# Designing an antibody Fv against a saposin B-type protein

The target is a saposin B-type domain-containing protein from Diabrotica balteata.

Target sequence: MKTTLFLAVLACVGLTVYGQKNDFFCDTCVSFATAIQNFVKEEIPLDQVEKDAQALCDLLPGDLKTFCEKDLLPEVEKIYNAVSSTSPQEICQDLELC

Starting Fv, numbered sequentially along each chain: VH: EVQLQESGPSLVKPSQTLSLTCSVTGDSITSGYWSWIRKFPGNKLEYMGYILTSGRAIYHPSLKSRISITRDTSKNQHYLQLSSVTTEDTATYYCANAKLDYWGEGTLVTVSA VL: DIVLTQSPATLSVTPGDSVSLSCRASQSVGFFLHWYQQKSHESPRLLIKYISELQSGIPSRFSGSGSGTDFTLSINSVETEDFGMYFCQQGLQFPFTFGGGTKLEIK

A model of the two together, with the target as the first chain:
Amino acid sequence: MKTTLFLAVLACVGLTVYGQKNDFFCDTCVSFATAIQNFVKEEIPLDQVEKDAQALCDLLPGDLKTFCEKDLLPEVEKIYNAVSSTSPQEICQDLELC
Amino acid sequence: EVQLQESGPSLVKPSQTLSLTCSVTGDSITSGYWSWIRKFPGNKLEYMGYILTSGRAIYHPSLKSRISITRDTSKNQHYLQLSSVTTEDTATYYCANAKLDYWGEGTLVTVSA
Amino acid sequence: DIVLTQSPATLSVTPGDSVSLSCRASQSVGFFLHWYQQKSHESPRLLIKYISELQSGIPSRFSGSGSGTDFTLSINSVETEDFGMYFCQQGLQFPFTFGGGTKLEIK
């Protein structure tokens, strides 16, 4: 596994991020998409999901909240339309976050 | 800082509705996300649901048909209602923020004939 | 639902011992794994967020580690105030779930 070498490079530049493709961003995307999938299963309409999605970001710490607001919130409609046929993991791969 | 306190009856009869109040001080309930958790005999914890700043609540799927979490912003309180209770709903009920870093003291509710 | 399995159910130790408590998830929870302490007649107290982030006011003898599905809470040199229940909790997927707990008790 090459992950160890990548982590060592990040430590040398003073970053605390671990793993390739920012594993924390991937996990955050999966959590976000899973929440949207549950809203779709409950038949919550898109316009209400767009209002509620900010709450998903507000529960996240610091940089992950900012990432959620800048990179996930704009994708709510895309995720909403995809979750009935595509898994949250796959959606986040398609968004290039995993 | 933020403080939460549960109140309500300690004894509820089967088939009735359990109703609890959480009073919040030190923050406005409209600026946070608030939750209910219960602890069964035997130390099993269950995250029952939480309320969003919009006032809409998100519920544990197993409780969805009989749970309601609401709020009154003028009183800075949020509420739990659980209908059609059985003895299996006997638990200590906690209110908390959704992130679970602030908890109320908890209140034991016994469901008994 | 994601099931969290804690082991052992009970851990009997002498103050001064170092211990590790295990939490295993039925599927990956990423870094969304948190630890709580609950002493008798008290509410749960958050110890560690996101696998290893020690919360303010928590003694440095507590630490967390792990990844994916396997997580550990470690207590270096247990003190008498540490006895009680310990719970892990996942925050990745609603409903958020707790482990069954580990009771840390005096030997």

Every structure and change in binding described here is computed, not measured.

## VL contacts and the VH loops

We begin with VL Tyr50→Ile, and predicted binding to the target drops. In the parent, our best design so far, this CDR-L2 tyrosine rests against target Pro61. With isoleucine, the model cannot place the binder confidently. Aromatic rings stack well on proline, and a shorter, branched side chain may be a poor substitute.

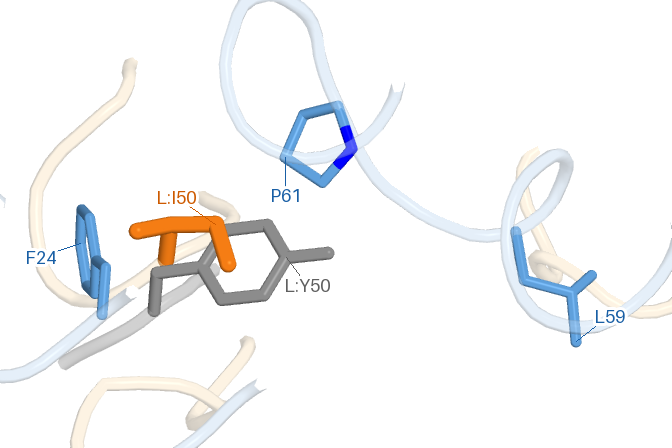
VL Tyr50→Ile near target Phe24, Leu59 and Pro61, with the old side chain gray, the new one orange and target residues blue. Dashes in these pictures mark polar contacts in a single prediction; the text follows the consensus of the predictions, so the two can differ.

What VH Leu52→Ile/VL Phe32→Lys produces is much weaker predicted binding. In the parent, VH Leu52 touches target Asp52, while VL Phe32 lies across target Asp27, Thr28, Ser31 and Leu60. The candidate has no reliable pose. Trading that broad ring for a flexible, charged chain looks costly, but we cannot separate the two replacements.

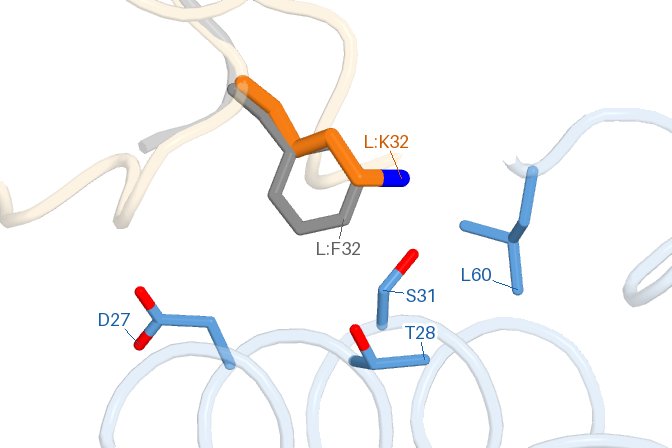
VL Phe32→Lys, laid onto the parent's pose, with target Asp27, Thr28, Ser31 and Leu60.

For VH Tyr33→Ile, the prediction is about unchanged from the parent. The tyrosine, in CDR-H1, contacts target Ala55, Asp58 and Leu59 and hydrogen-bonds to Asp58. Isoleucine keeps only Leu59, while VH Arg56 picks up packing against target Asp52. Apparently the tyrosine's hydrogen bond is dispensable in this pose. We keep the parent.

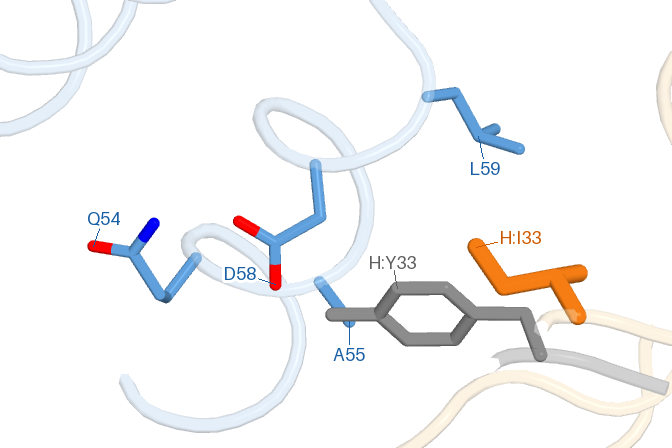
VH Tyr33→Ile with target Gln54, Ala55, Asp58 and Leu59.

## The VH loops around target Asp52

With VH Thr53→Val/Arg56→Tyr, modelled binding appears greatly enhanced, and this candidate becomes the parent. Both positions are in CDR-H2. Thr53 has no steady contact, whereas valine makes a backbone hydrogen bond to target Asp52. Arg56 touches target Gln48 and forms a salt bridge with Asp52; tyrosine gives up the bridge, keeps Gln48 and reaches the target loop at Ile44 and Pro45.

Notice that VH Tyr33 shifts too. It leaves target Asp58 and Leu59, packs against Asp52 and Leu56, and hydrogen-bonds to the Asp52 backbone. Covering a nonpolar loop may be worth more than an exposed salt bridge, though the gain belongs to the pair of replacements.

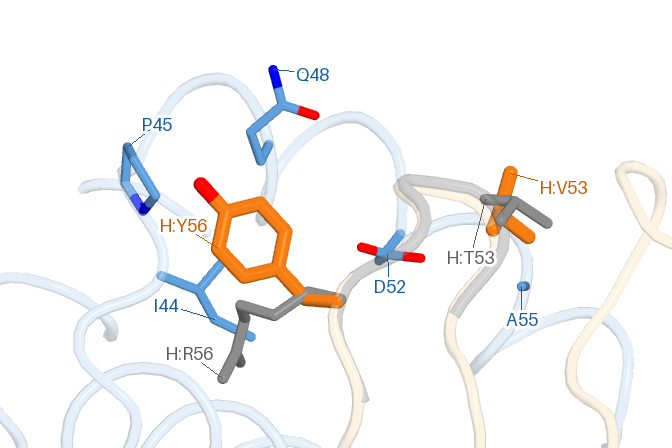
VH Thr53→Val/Arg56→Tyr, with the old binder laid onto the new pose, beside target Ile44, Pro45, Gln48, Asp52 and Ala55.

Carrying VH Ser54→Asp/VL Gln93→Ile, the binder is predicted to interact far more weakly than the parent. VH Ser54 touches target Gln48 and hydrogen-bonds to Asp52 through both backbone and side chain, while VL Gln93 only grazes target Thr34. No confident pose emerges for the candidate. Placing one carboxylate beside another is a plausible cause, although the VL replacement may contribute.

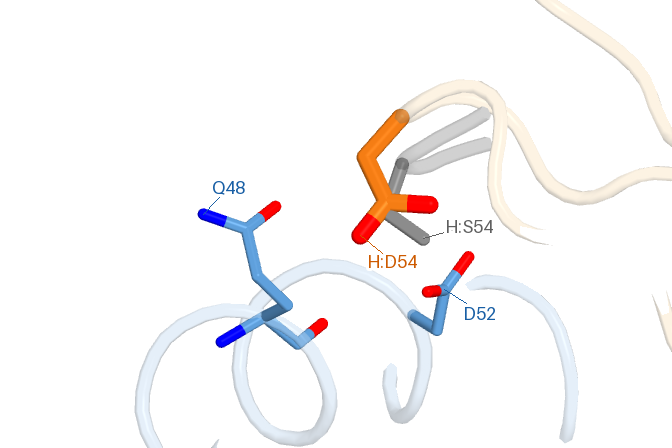
VH Ser54→Asp, laid onto the parent's pose, with target Gln48 and Asp52.

Per the model, VH Gly32→Asp probably impairs recognition of the target. The glycine has no steady contact, and aspartate merely brushes target Leu59. Those contacts explain little. A charge beside a leucine may be unwelcome, or CDR-H1 may need glycine's flexibility.

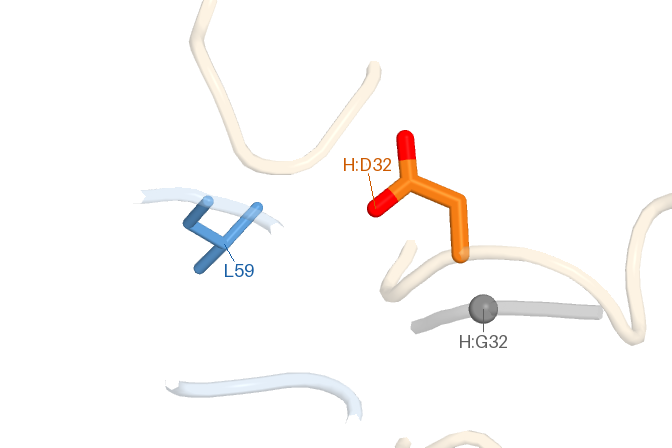
VH Gly32→Asp beside target Leu59.

Given VH Leu52→Tyr, predicted binding drops sharply. The leucine now sits against target Phe39 and Asp52, and with tyrosine the model finds no dependable pose. The likely problem is size, since a rigid ring may not fit between those residues.

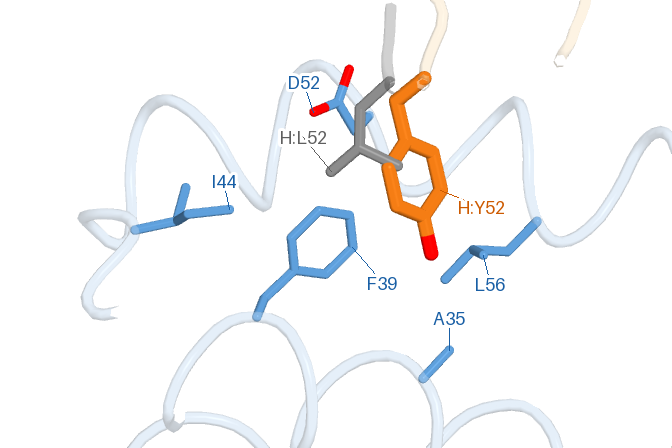
VH Leu52→Tyr among target Ala35, Phe39, Ile44, Asp52 and Leu56.

What VH Tyr33→Phe produces is tighter computed binding, and we carry it forward. Phenylalanine keeps the tyrosine's packing on target Asp52, Ala55 and Leu56, losing only the hydrogen bond to the Asp52 backbone. Why might losing a bond help? A buried hydroxyl must shed its water, and here the bond may not repay that cost. As with isoleucine in the earlier pose, this position manages without a polar group.

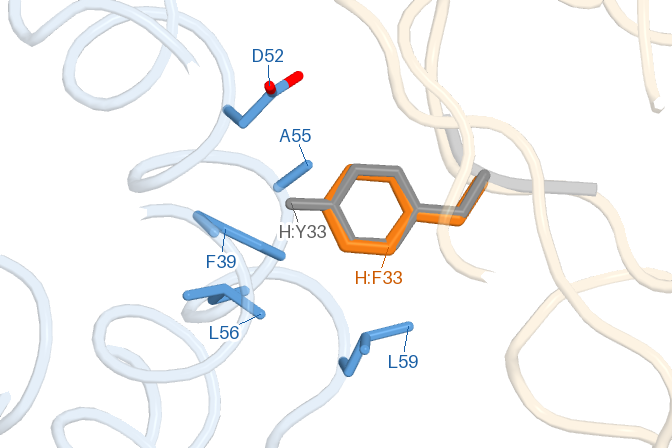
VH Tyr33→Phe with target Phe39, Asp52, Ala55, Leu56 and Leu59.

For VH Leu52→Thr, the predicted result is roughly level with the parent, which stays. Threonine retains leucine's contacts with target Phe39 and Asp52 and adds a hydrogen bond to Asp52. VH Phe33 and VH Tyr50 also come into contact with Phe39. These additions may simply offset the smaller nonpolar surface. Set beside tyrosine, the result suggests that size matters more here than polarity.

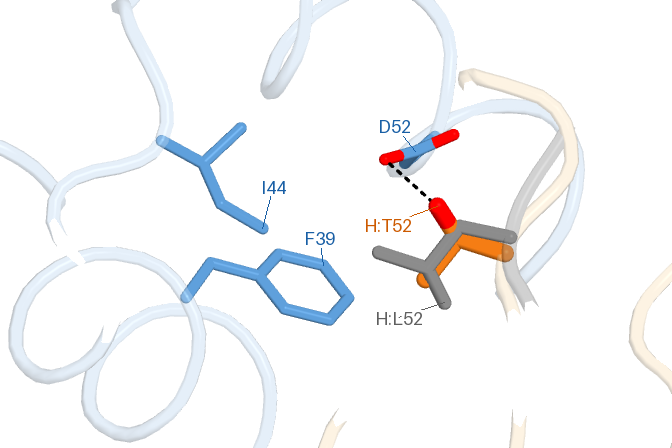
VH Leu52→Thr with target Phe39, Ile44 and Asp52.

## The target loops at Pro45 and Pro61

In the presence of VL Glu53→Asp/Phe94→Tyr, modelled binding appears unaffected. VL Glu53 only skims target Pro61, and the shorter aspartate has no steady contact. VL Phe94 grazes target Asn38, while tyrosine lightly touches both Asn38 and Thr34. These are conservative replacements at the rim, where little seems to be at stake, and we keep neither.

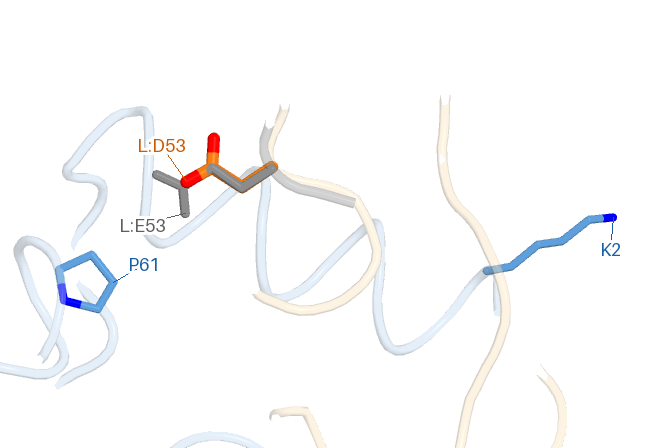
VL Glu53→Asp with target Lys2 and Pro61.

Carrying VH Tyr56→Glu, the binder forms a predicted interaction far weaker than the parent's. Tyrosine spans target Ile44, Pro45 and Gln48, but glutamate holds on to Ile44 alone. We lose the flat ring and bring a negative charge to a nonpolar patch of an already acidic target. This supports a real role for the tyrosine, without telling us how much of the earlier gain it supplies.

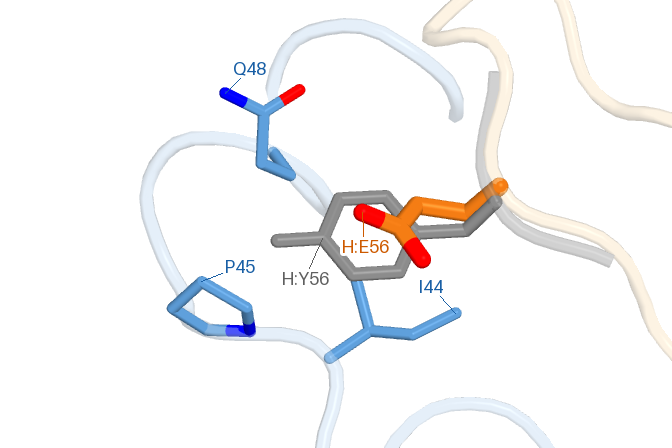
VH Tyr56→Glu with target Ile44, Pro45 and Gln48.

Per the model, VH Ser54→Asp/VL Tyr50→Arg probably impairs recognition severely. The parent uses VH Ser54 to engage target Gln48 and Asp52, and VL Tyr50 to pack on target Pro61 and hydrogen-bond to the Leu59 backbone. The candidate cannot be positioned with confidence. Both candidates with VH Asp54 fare badly, which fits repulsion from target Asp52, but neither isolates it. Removing VL Tyr50 has also been costly on its own.

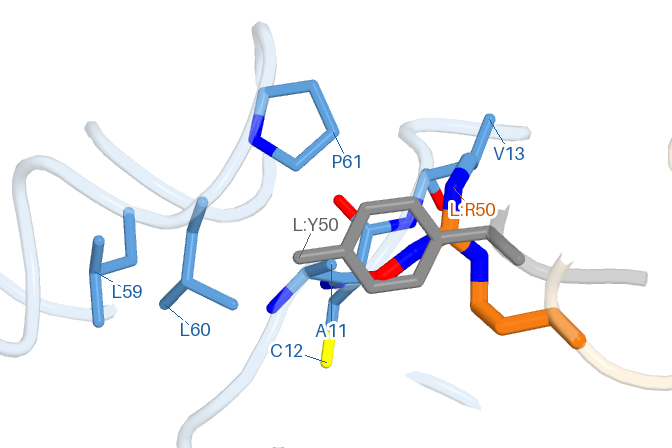
VL Tyr50→Arg with target Ala11, Cys12, Val13, Leu59, Leu60 and Pro61.

Given VL Glu53→Thr, predicted binding stays level, and the parent remains. The faint contact with target Pro61 disappears, as it does with aspartate. This time the charge goes too, suggesting that neither length nor charge matters much here.

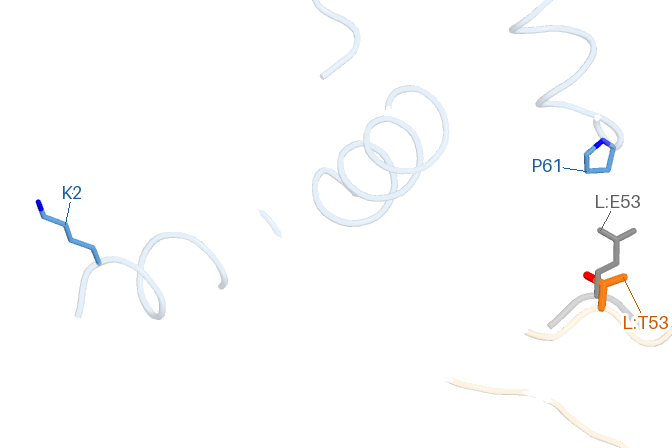
VL Glu53→Thr with target Lys2 and Pro61.

## The helices bearing target Asp27 and Ala55

What VH Ala98→Lys/VL Phe31→Val produces is much weaker modelled binding. In CDR-H3, lysine touches target Leu59 just as alanine does, and VH Phe33 gains a contact there too. VL Phe31 packs against target Phe24, Asp27 and Leu64; valine keeps Phe24 and the backbone hydrogen bond to Asp27 but loses the other packing. The lost ring surface could explain the decline, as could a long, charged side chain beside Leu59.

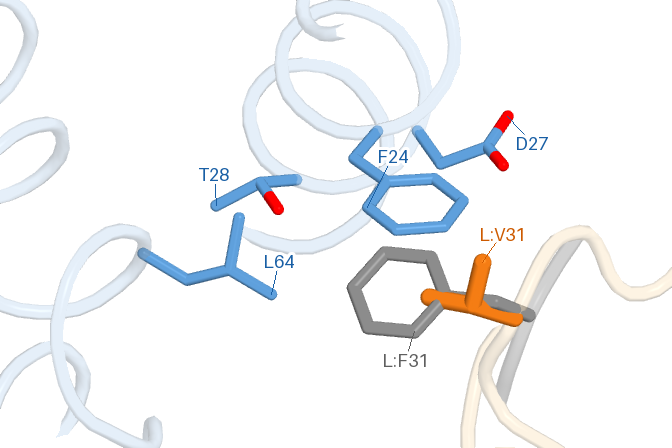
VL Phe31→Val with target Phe24, Asp27, Thr28 and Leu64.

For VL Leu92→Phe, the prediction is an improvement, and this candidate becomes the parent. The CDR-L3 leucine touches only target Ser31. Phenylalanine extends along the helix to Asp27 and Val30, keeps Ser31, and makes a backbone hydrogen bond to it, as leucine does in the starting design. The larger ring probably covers helical surface that leucine leaves exposed.

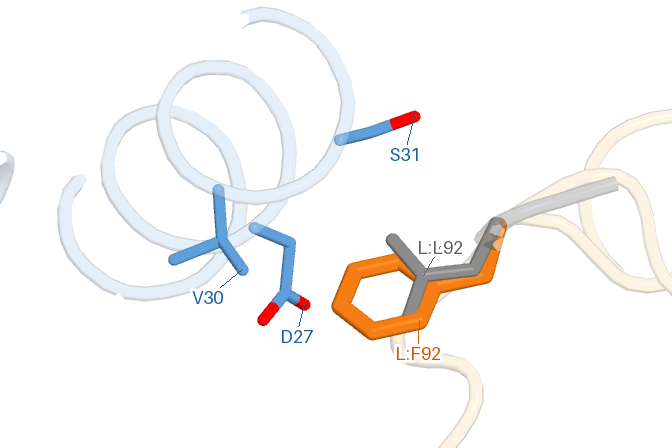
VL Leu92→Phe with target Asp27, Val30 and Ser31.

With VH Val53→Ile, computed binding appears essentially unaffected. Both residues pack on target Lys51 and make the backbone hydrogen bond to Asp52. Isoleucine's extra carbon also reaches target Ala55, evidently adding little, so valine stays.

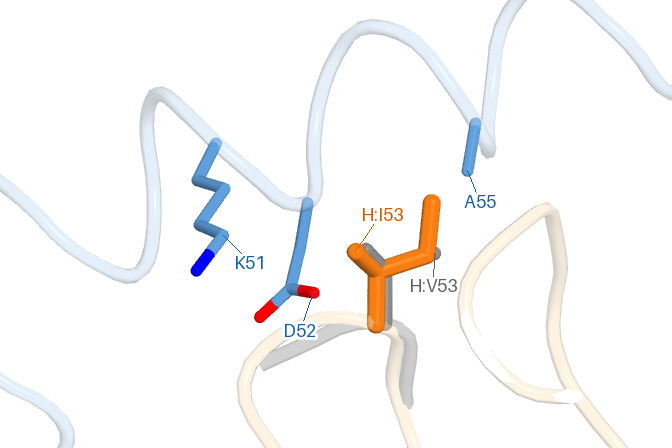
VH Val53→Ile with target Lys51, Asp52 and Ala55.

Carrying VL Gly30→Leu, the binder forms a predicted interaction that about matches the parent's. Glycine only brushes target Asp27, whereas leucine packs against Asp27 and Val30. Elsewhere, though, VH Val53 loses target Lys51, VH Ala98 loses Leu59, and VL Phe32 loses Thr28. The local gain may be cancelled by these losses, and we keep glycine.

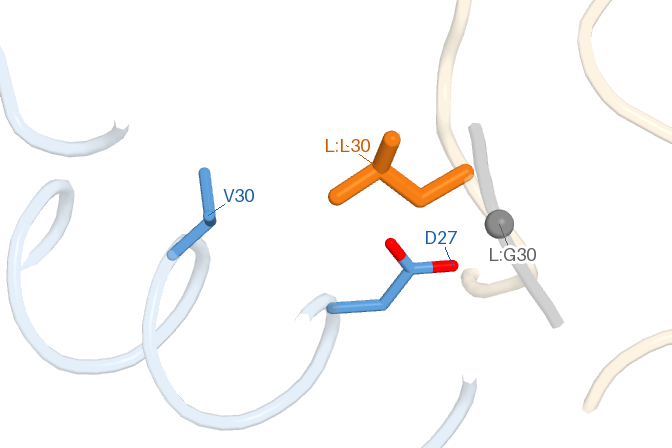
VL Gly30→Leu with target Asp27 and Val30.

## The whole interface

The best design combines VH Tyr33→Phe/Thr53→Val/Arg56→Tyr with VL Leu92→Phe. Its modelled interface is confident, and its predicted binding is far better than that of the start.

Final Fv: VH: EVQLQESGPSLVKPSQTLSLTCSVTGDSITSGFWSWIRKFPGNKLEYMGYILVSGYAIYHPSLKSRISITRDTSKNQHYLQLSSVTTEDTATYYCANAKLDYWGEGTLVTVSA VL: DIVLTQSPATLSVTPGDSVSLSCRASQSVGFFLHWYQQKSHESPRLLIKYISELQSGIPSRFSGSGSGTDFTLSINSVETEDFGMYFCQQGFQFPFTFGGGTKLEIK

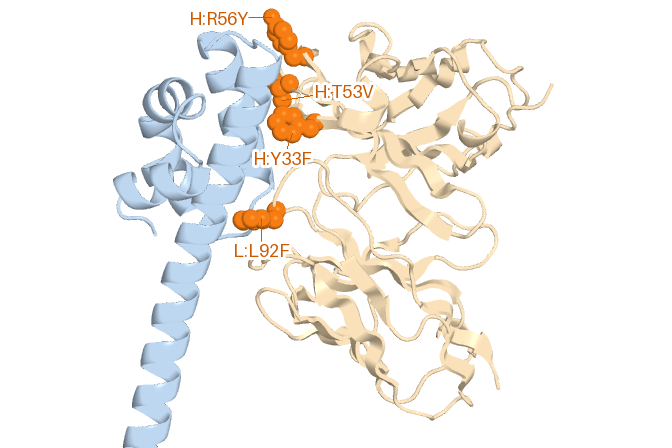
The final complex, with the target pale blue, the binder pale orange and side chains that differ from the start shown as orange spheres.

So what does this target want? The predictions favor aromatic rings on its helices and proline-containing loops. On the heavy chain, that means VH Phe33, without a hydroxyl, against target Asp52, Ala55 and Leu56, and VH Tyr56 over Ile44, Pro45 and Gln48. On the light chain, it means VL Phe92 along target Asp27, Val30 and Ser31, and VL Tyr50 on Pro61. VL Phe31 and Phe32, which end up against target Leu64 and Leu60 respectively, seem worth keeping, although each is replaced only as part of a pair.

Around target Asp52, the predictions favor modest, uncharged side chains: leucine or threonine at VH 52, valine or isoleucine at VH 53, and the hydrogen-bonding serine at VH 54. Left untested are VH Ile58 on target Phe39, VH Lys99 on Leu59 and the salt bridge from VH Lys64 to target Glu42. VL 30 and VL 53 tolerate the replacements tried.

The predictions argue against a bulky ring at VH 52, against giving up the VL aromatics, and against acidic residues at VH 32, VH 56 and probably VH 54. An extra contact or hydrogen bond is not enough in itself, because its expected value depends on what the rest of the interface gives up.